Student: The target is actophorin from Entamoeba, an actin-binding protein of the cofilin family. The site is a helical surface with neighbouring loops, and the binder is an antibody Fv.

The target sequence: MAGIQLADEVTSVYNDFKLSHKYRYIVFKMNDGMTEVVVEKTAEKNATYDDFLKDLPEKSARYAVYDLEYDTPEGLRQKIIFYLWTPEGCKIREKMLYSATKATIKQALVGLSAEIQATDAGELNLDEVIAKVKTISK

The starting design: VH: QVQLVQSGAEVKKPGASVKVSCKASGYTSTVYFMHWVRQAPGQGLEWMGYILLYNGETKYNEKFKGKATMTSDTSASTAYMELSSLRSDDTAVYYCARNLMGLFYDEHYWGQGTTVTVSS VL: DIVMTQSPSTLSASVGDRVTITCKASQSISDDLAWYQQKPGKAPKLLISDASTLQSGVPSRFSGSGSGTEFTLTISSLQPDDFATYFCQQYKSLPLTFGQGTKLEIK

Predicted starting complex, target first:
Amino acid sequence: MAGIQLADEVTSVYNDFKLSHKYRYIVFKMNDGMTEVVVEKTAEKNATYDDFLKDLPEKSARYAVYDLEYDTPEGLRQKIIFYLWTPEGCKIREKMLYSATKATIKQALVGLSAEIQATDAGELNLDEVIAKVKTISK
Amino acid sequence: QVQLVQSGAEVKKPGASVKVSCKASGYTSTVYFMHWVRQAPGQGLEWMGYILLYNGETKYNEKFKGKATMTSDTSASTAYMELSSLRSDDTAVYYCARNLMGLFYDEHYWGQGTTVTVSS
Amino acid sequence: DIVMTQSPSTLSASVGDRVTITCKASQSISDDLAWYQQKPGKAPKLLISDASTLQSGVPSRFSGSGSGTEFTLTISSLQPDDFATYFCQQYKSLPLTFGQGTKLEIK
């Protein structure tokens, strides 16, 4: 018997994101039956972090990756950030399934620099995310 | 039809251990949460924890950490709960149950219960 | 832990009566509440989920209402098969917790 699977599009869309720099972010969700993870949305490179936050529902869980660009004294840096979004309004069964499946999706998404787990918008604050990423990658 | 069939009643002495099984029959997915709930004689229901069958992830009610150990055999569609260092106040009916965290696409089922009696 | 308190602990009633059982949560649980019926020697049976959603095969005389911290189970016209113990259960957060039960007895 197999666990929750990844749709074929997950890895192909992610590779376009990572290797071709095609998207600013990707939002993933489980399908209605909770049997596989699918791509819900891709965003073009001109999308903003605020656009990303608006794509995270108040009552449902999501996974996401975001192509984060930030400046350092040594120049512009680019890092891929993985998000586990389990908001307070999300049903506990859904929170638990997304948390339990996180390792599987992260293993398929090669090249992640950091992970953010968030239950509210405060935990998604861009300055705090950048600060965390800077301490890891310096 | 899905059924949860538990192992039979057990009589144990203090200090012993017991392992209760819960086998799901019929069509099932390994995604399901299998919960364990106990009911002491004349008492209400106490949630002990769950195991997620497809990956073995567990969550325990803090009250039962160190007392209960939940495991599974996914190929046999069977969940297990072992109770260690039994005492007389561990005497209860122990139920397995599927899907105590609200309805989704899963059906709600309880096993028939396993009576564990601990006496000298 | 979210404490679930049921009232009354015991309810005596006659066939045909309308009965109401209440369940109070120690903090808001939105509508993440289930009602169960349990007969002696049997496992609990789910009656209502999400505070008000009647389960398949459960008679329409059962209904649930409430949100937040106060919830009710109502049986509009009591039948002989309804004499049992009733439990509420919250699933807003872990650990999952049950009310202490309400025993519904024939008068």

Tutor: All structures and outcomes here are computed, so they describe predicted interface quality without support from experiment. H: and L: mark the binder's heavy and light chains, each numbered sequentially, and unprefixed residues are the target's.

At the start, H:Phe33, H:Tyr50, H:Glu57, H:Met101 and L:Leu94 cover the helical stretch from Ile92 to Ala100. H:Val31 and H:Tyr54 meet the target's N-terminal segment, while L:Asp31 and L:Asp32 form salt bridges with Lys91.

Student: What happens with H:tyrosine 54 to phenylalanine, L:aspartate 50 to arginine and L:leucine 94 to isoleucine?

Tutor: This mutant is predicted to destabilize the complex greatly. H:Tyr54 rests against Gly3 and hydrogen-bonds to Thr101, L:Leu94 lies against Ile92, and L:Asp50 has no consistent partner. Losing the tyrosine hydroxyl may matter, but the mutant cannot be placed reliably on the target, so its contacts are unknown.

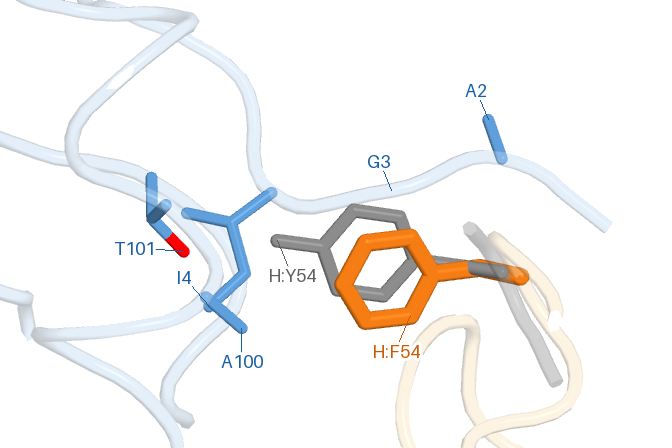
H:tyrosine 54 to phenylalanine near Gly3 and Thr101, with the old side chain gray, the new one orange and target residues blue. In every panel, a dashed line is a polar contact in that particular model; the description keeps to bonds found in a majority of the models.

Student: And H:tyrosine 50 to tryptophan, H:leucine 52 to tyrosine and H:glycine 102 to tyrosine?

Tutor: They are expected to hurt badly. H:Tyr50 sits against Met96, H:Leu52 grazes Leu97 and Ala100, and H:Gly102 grazes Arg93. Each mutation adds bulk beside the helix, so crowding is plausible, though no dependable pose emerges to show it.

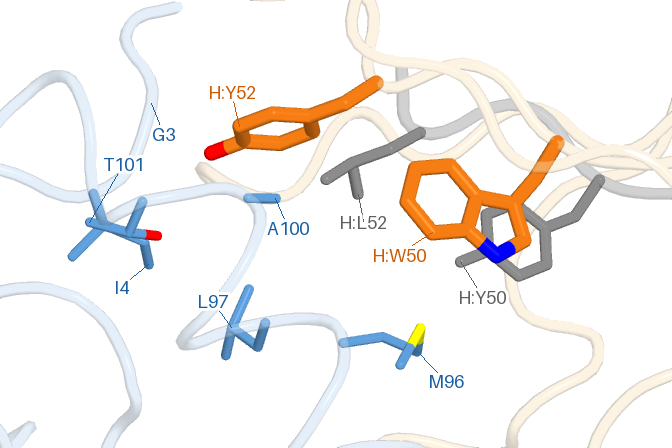
H:leucine 52 to tyrosine and H:tyrosine 50 to tryptophan, near Met96, Leu97 and Ala100.

Student: What about H:phenylalanine 33 to isoleucine, L:aspartate 50 to asparagine and L:serine 93 to arginine?

Tutor: A large destabilization is predicted. The mutations remove the CDR-H1 ring covering Met96 and Leu97 and put a long, charged side chain where L:Ser93 skims Ile92. Either could be costly, but the new arrangement is too uncertain to say.

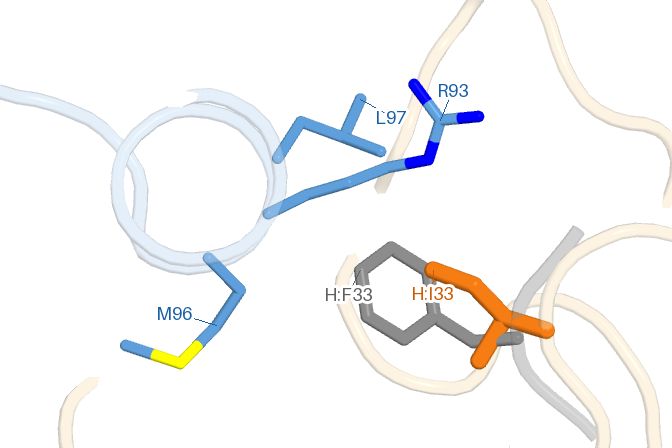
H:phenylalanine 33 to isoleucine, laid onto the earlier pose beside Arg93, Met96 and Leu97.

Student: How does H:methionine 101 to valine fare alone?

Tutor: It is expected to make little difference, so the starting design remains the running best. Valine keeps this CDR-H3 position's contacts with Ile92 and Arg93, suggesting that a shorter hydrophobic side chain suffices. Elsewhere, H:Glu57 loses touch with Ala100.

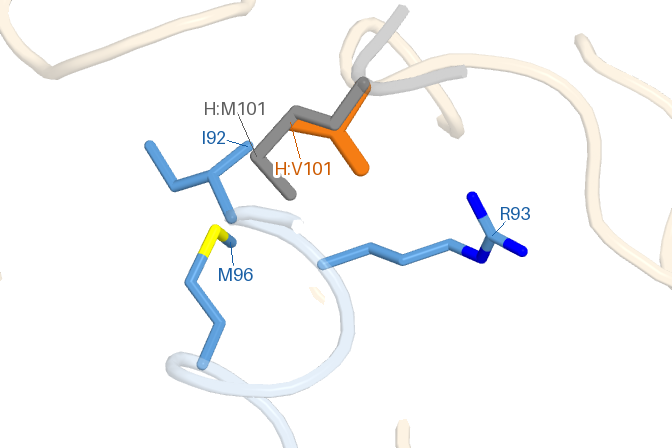
H:methionine 101 to valine, near Ile92, Arg93 and Met96.

Student: What comes of H:valine 31 to alanine, L:aspartate 32 to proline and L:serine 93 to threonine?

Tutor: The combination is expected to hurt severely. Alanine offers Ile4 less surface than valine, proline cannot keep the salt bridge to Lys91 and may distort CDR-L1, and threonine alters a marginal contact with Ile92. Without a trustworthy pose, the cause stays open.

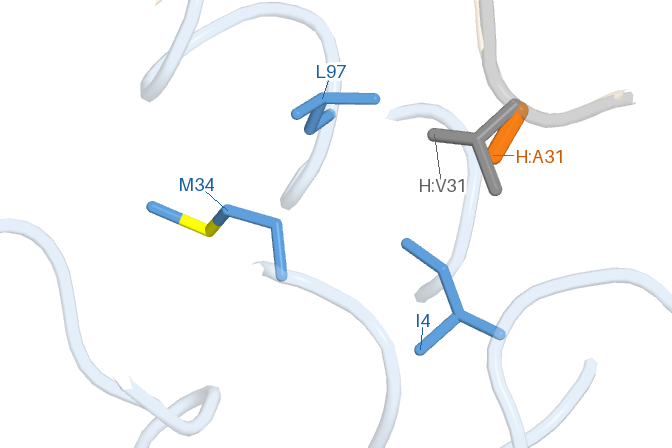
H:valine 31 to alanine, laid onto the earlier pose beside Ile4, Met34 and Leu97.

Student: And H:valine 31 to isoleucine, H:methionine 101 to valine and H:leucine 103 to aspartate?

Tutor: This mutant is predicted to stabilize the complex and becomes the running best. H:Ile31 stays against Ile4, and H:Val101 reaches Met96 as well as Ile92 and Arg93. Where leucine had no regular partner, H:Asp103 forms a salt bridge with Arg93. H:Phe33 and H:Leu52 also settle against Ala100, and H:Tyr54 gains a hydrogen bond to the Ile4 backbone. Since H:Val101 alone is neutral, the gain probably involves at least one of the other mutations.

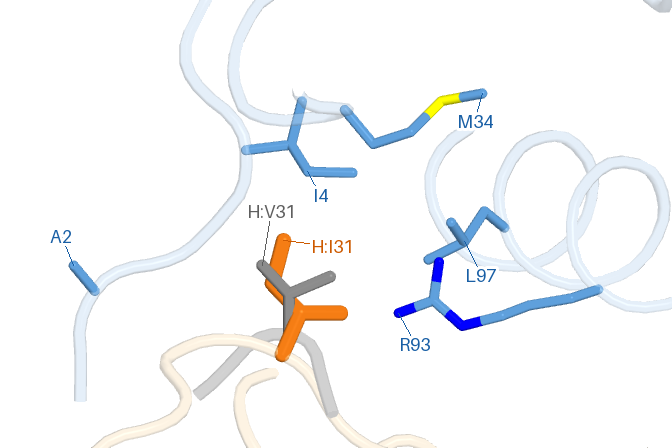
H:valine 31 to isoleucine, near Ile4, Met34 and Leu97.

Student: From there, what about H:tyrosine 54 to glycine with H:asparagine 55 to aspartate?

Tutor: That pair is expected to hurt. H:Tyr54 holds Gly3 and the Ile4 backbone, and H:Asn55 hydrogen-bonds to the Ala100 backbone. Neither replacement keeps a lasting contact, the binder shifts, and L:Tyr91 leaves Ile92. This part of CDR-H2 seems to act as an anchor.

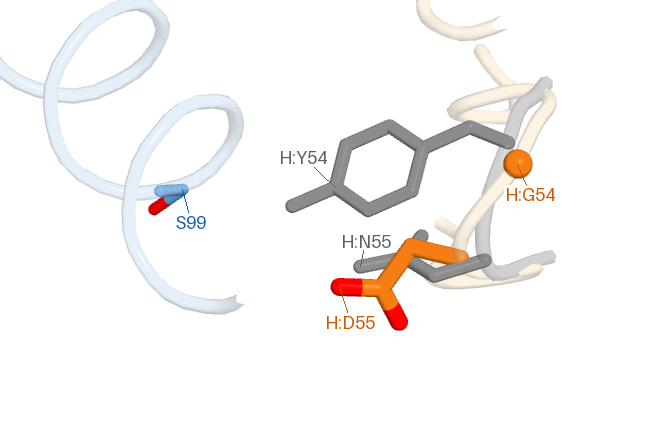
H:tyrosine 54 to glycine and H:asparagine 55 to aspartate near Ser99, with the old binder laid onto the new pose.

Student: What of H:aspartate 106 to isoleucine, L:aspartate 32 to glutamate and L:leucine 96 to isoleucine?

Tutor: They are predicted to destabilize the complex sharply. Beforehand, L:Asp32 pairs with Lys91, L:Leu96 brushes Ile92, and H:Asp106 makes no persistent contact. Glutamate preserves the charge, yet no reliable pose results, and the contacts do not explain why.

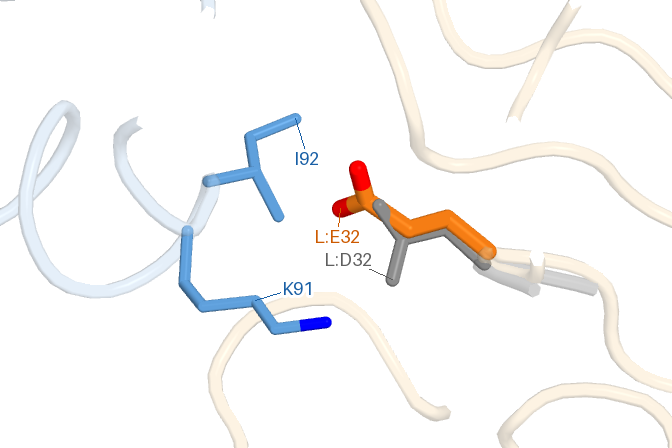
L:aspartate 32 to glutamate, laid onto the earlier pose beside Lys91 and Ile92.

Student: And H:tyrosine 50 to tryptophan, H:tyrosine 54 to tryptophan and L:serine 93 to glycine?

Tutor: These are expected to hurt a great deal. H:Trp50 still meets Met96, and L:Gly93 skims Ile92 as serine does. But H:Trp54 only grazes Ala2 and Gly3, and the CDR-H2 hydrogen bonds to Ile4 and Ala100 disappear. The larger rings may keep that loop from seating properly.

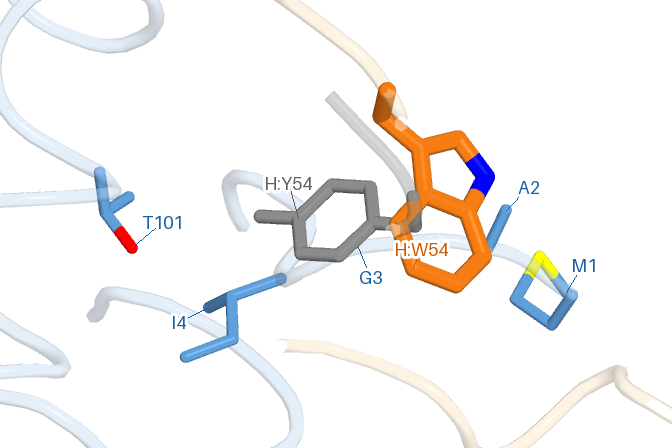
H:tyrosine 54 to tryptophan, near Ala2, Gly3 and Ile4.

Student: How about H:tyrosine 54 to phenylalanine, H:glutamate 57 to isoleucine and L:lysine 92 to tyrosine?

Tutor: The prediction is a destabilized complex. H:Phe54 lies against Ala2 and Gly3 without bonding to Ile4, while H:Ile57 retains the Ala100 contact. L:Tyr92 gives up lysine's hydrogen bond to the Glu88 backbone and just brushes Glu88 and Ile92. Nonpolar contact apparently fails to replace those bonds.

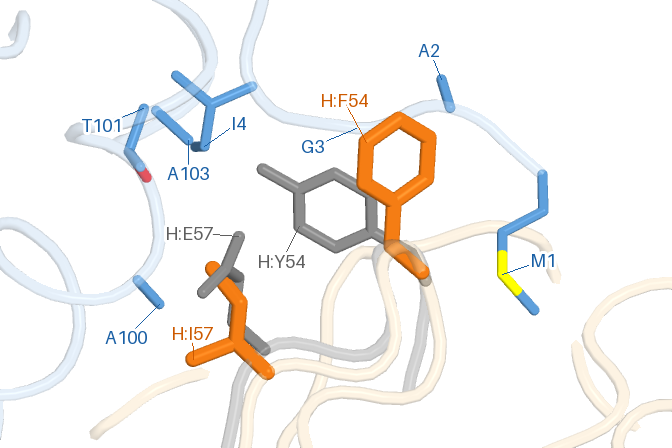
H:tyrosine 54 to phenylalanine and H:glutamate 57 to isoleucine, near Gly3, Ile4 and Ala100.

Student: What follows from H:leucine 52 to aspartate with L:glutamine 55 to leucine?

Tutor: This mutant is expected to hurt. H:Asp52 hardly reaches Ala100, which leucine covers, and the light-chain position has no stable contact either way. H:Tyr54 gains Ala2 but loses its Ile4 bond, H:Glu57 leaves Ala100, and L:Tyr91 leaves Ile92. A carboxylate probably suits alanine's methyl group poorly.

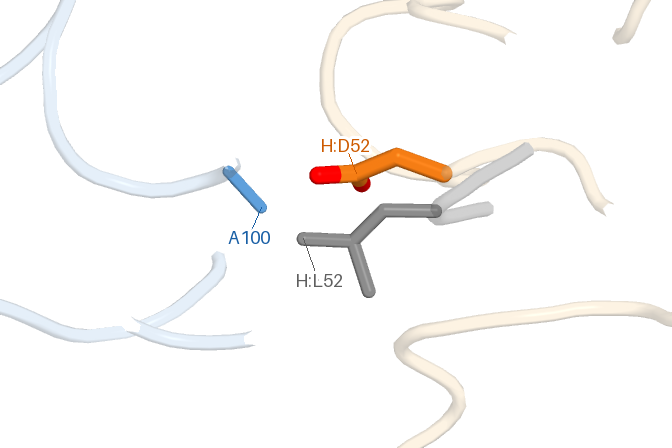
H:leucine 52 to aspartate, beside Ala100.

Student: And H:phenylalanine 33 to tyrosine?

Tutor: That single hydroxyl is predicted to destabilize the complex greatly. Tyrosine keeps Met96 and hydrogen-bonds to its backbone, but abandons Leu97 and Ala100. The binder moves, and CDR-H2 loses Gly3 and its bonds to Ile4 and Ala100. Satisfying a polar group in this hydrophobic patch seems to displace its surroundings.

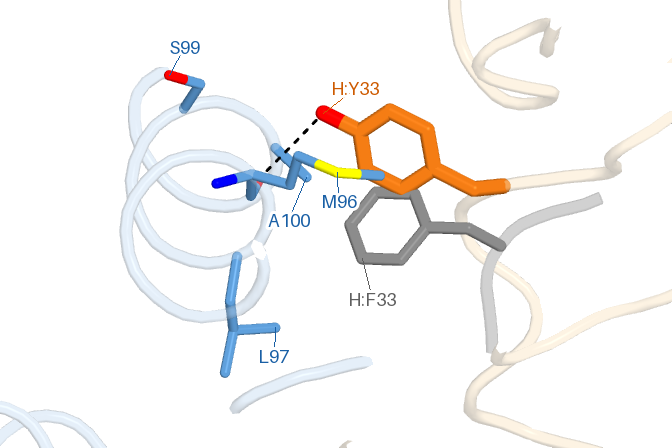
H:phenylalanine 33 to tyrosine, near Met96, Leu97 and Ala100.

Student: What about H:histidine 35 to phenylalanine?

Tutor: It is expected to help, and it joins the running best. Histidine scarcely reaches Met96, whereas phenylalanine presses against it, plausibly a better match for that nonpolar side chain. H:Tyr27 also gains Met1. The improvement comes despite losing the H:Asp103 salt bridge to Arg93 and the L:Lys92 bond to Glu88.

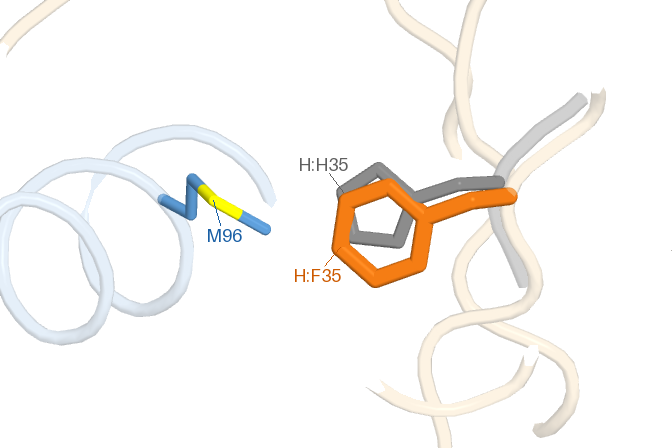
H:histidine 35 to phenylalanine, beside Met96.

Student: And H:leucine 53 to valine with L:aspartate 32 to tyrosine?

Tutor: Together they are predicted to stabilize the complex, so both carry forward. H:Val53 drops leucine's contact with Met1, which H:Tyr27 and H:Tyr54 also release. L:Tyr32 only brushes Lys91, where aspartate made a salt bridge. These losses do not explain the gain, but they suggest those contacts are dispensable.

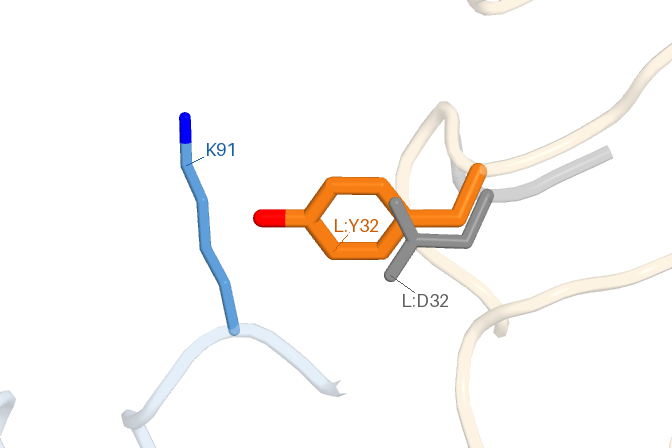
L:aspartate 32 to tyrosine, beside Lys91.

Student: How does H:tyrosine 54 to valine fare?

Tutor: It is expected to hurt badly. Valine touches Ala2 and Gly3, but the hydrogen bond to Ile4 goes, and H:Ile31 loses Gly3. As a lone mutation, it points to the value of tyrosine itself, probably for both its reach and its hydroxyl.

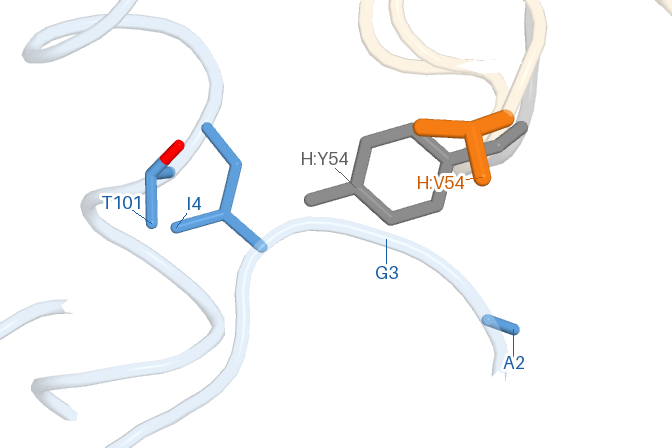
H:tyrosine 54 to valine, near Ala2, Gly3 and Ile4.

Student: And H:valine 53 to phenylalanine?

Tutor: Predicted stability is essentially unchanged, and the running best keeps valine. Neither side chain engages the target consistently, which may be why the extra bulk is tolerated.

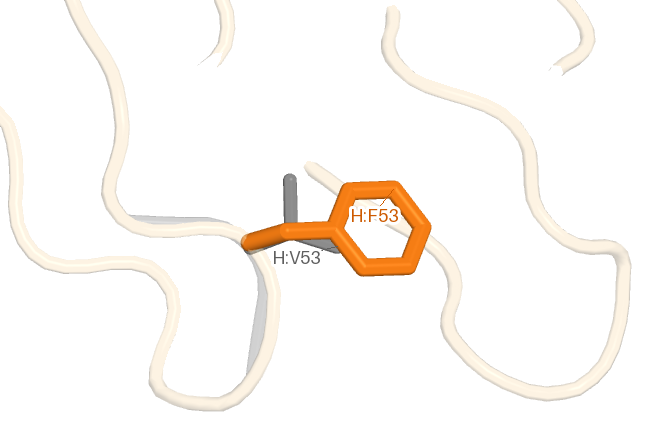
H:valine 53 to phenylalanine, with no target residue close enough to draw.

Student: Which design is best overall?

Tutor: The one carrying H:Ile31, H:Phe35, H:Val53, H:Val101, H:Asp103 and L:Tyr32. Its interface is modelled with confidence, and its complex is predicted to be far more stable than the starting one.

Its sequence: VH: QVQLVQSGAEVKKPGASVKVSCKASGYTSTIYFMFWVRQAPGQGLEWMGYILVYNGETKYNEKFKGKATMTSDTSASTAYMELSSLRSDDTAVYYCARNLVGDFYDEHYWGQGTTVTVSS VL: DIVMTQSPSTLSASVGDRVTITCKASQSISDYLAWYQQKPGKAPKLLISDASTLQSGVPSRFSGSGSGTEFTLTISSLQPDDFATYFCQQYKSLPLTFGQGTKLEIK

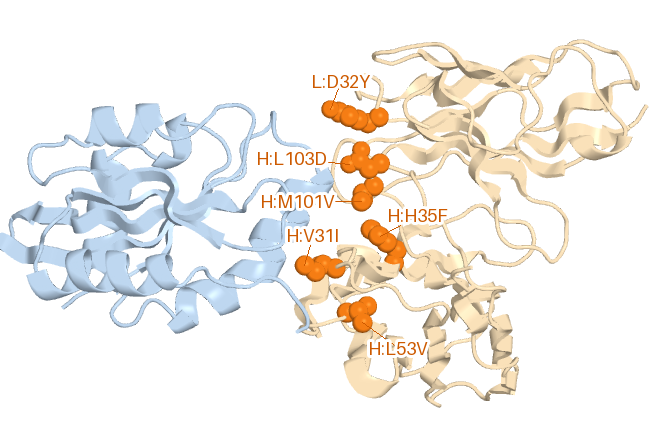
The whole final complex, with the target pale blue, the binder pale orange and side chains that differ from the start as orange spheres.

Student: So what does this target want from a binder?

Tutor: The predictions favor close hydrophobic cover of the helix, mostly from the heavy chain. That means aromatic H:Phe33, H:Phe35 and H:Tyr50 around Met96, aliphatic H:Val101 and L:Leu94 on Ile92, and H:Leu52 alongside H:Glu57 on Ala100. H:Ile31 covers Gly3 and Ile4, while H:Tyr54 and H:Asn55 hydrogen-bond to the backbone at Ile4 and Ala100, respectively.

They most clearly disfavor adding a hydroxyl to H:Phe33 or replacing H:Tyr54. Charge in place of H:Leu52 and larger rings on the contacting face of CDR-H2 also look unfavorable, though that evidence comes only from combined mutations. The salt bridges from H:Asp103 and L:Asp32 appear expendable, so the predictions put snug nonpolar packing and the CDR-H2 hydrogen bonds first.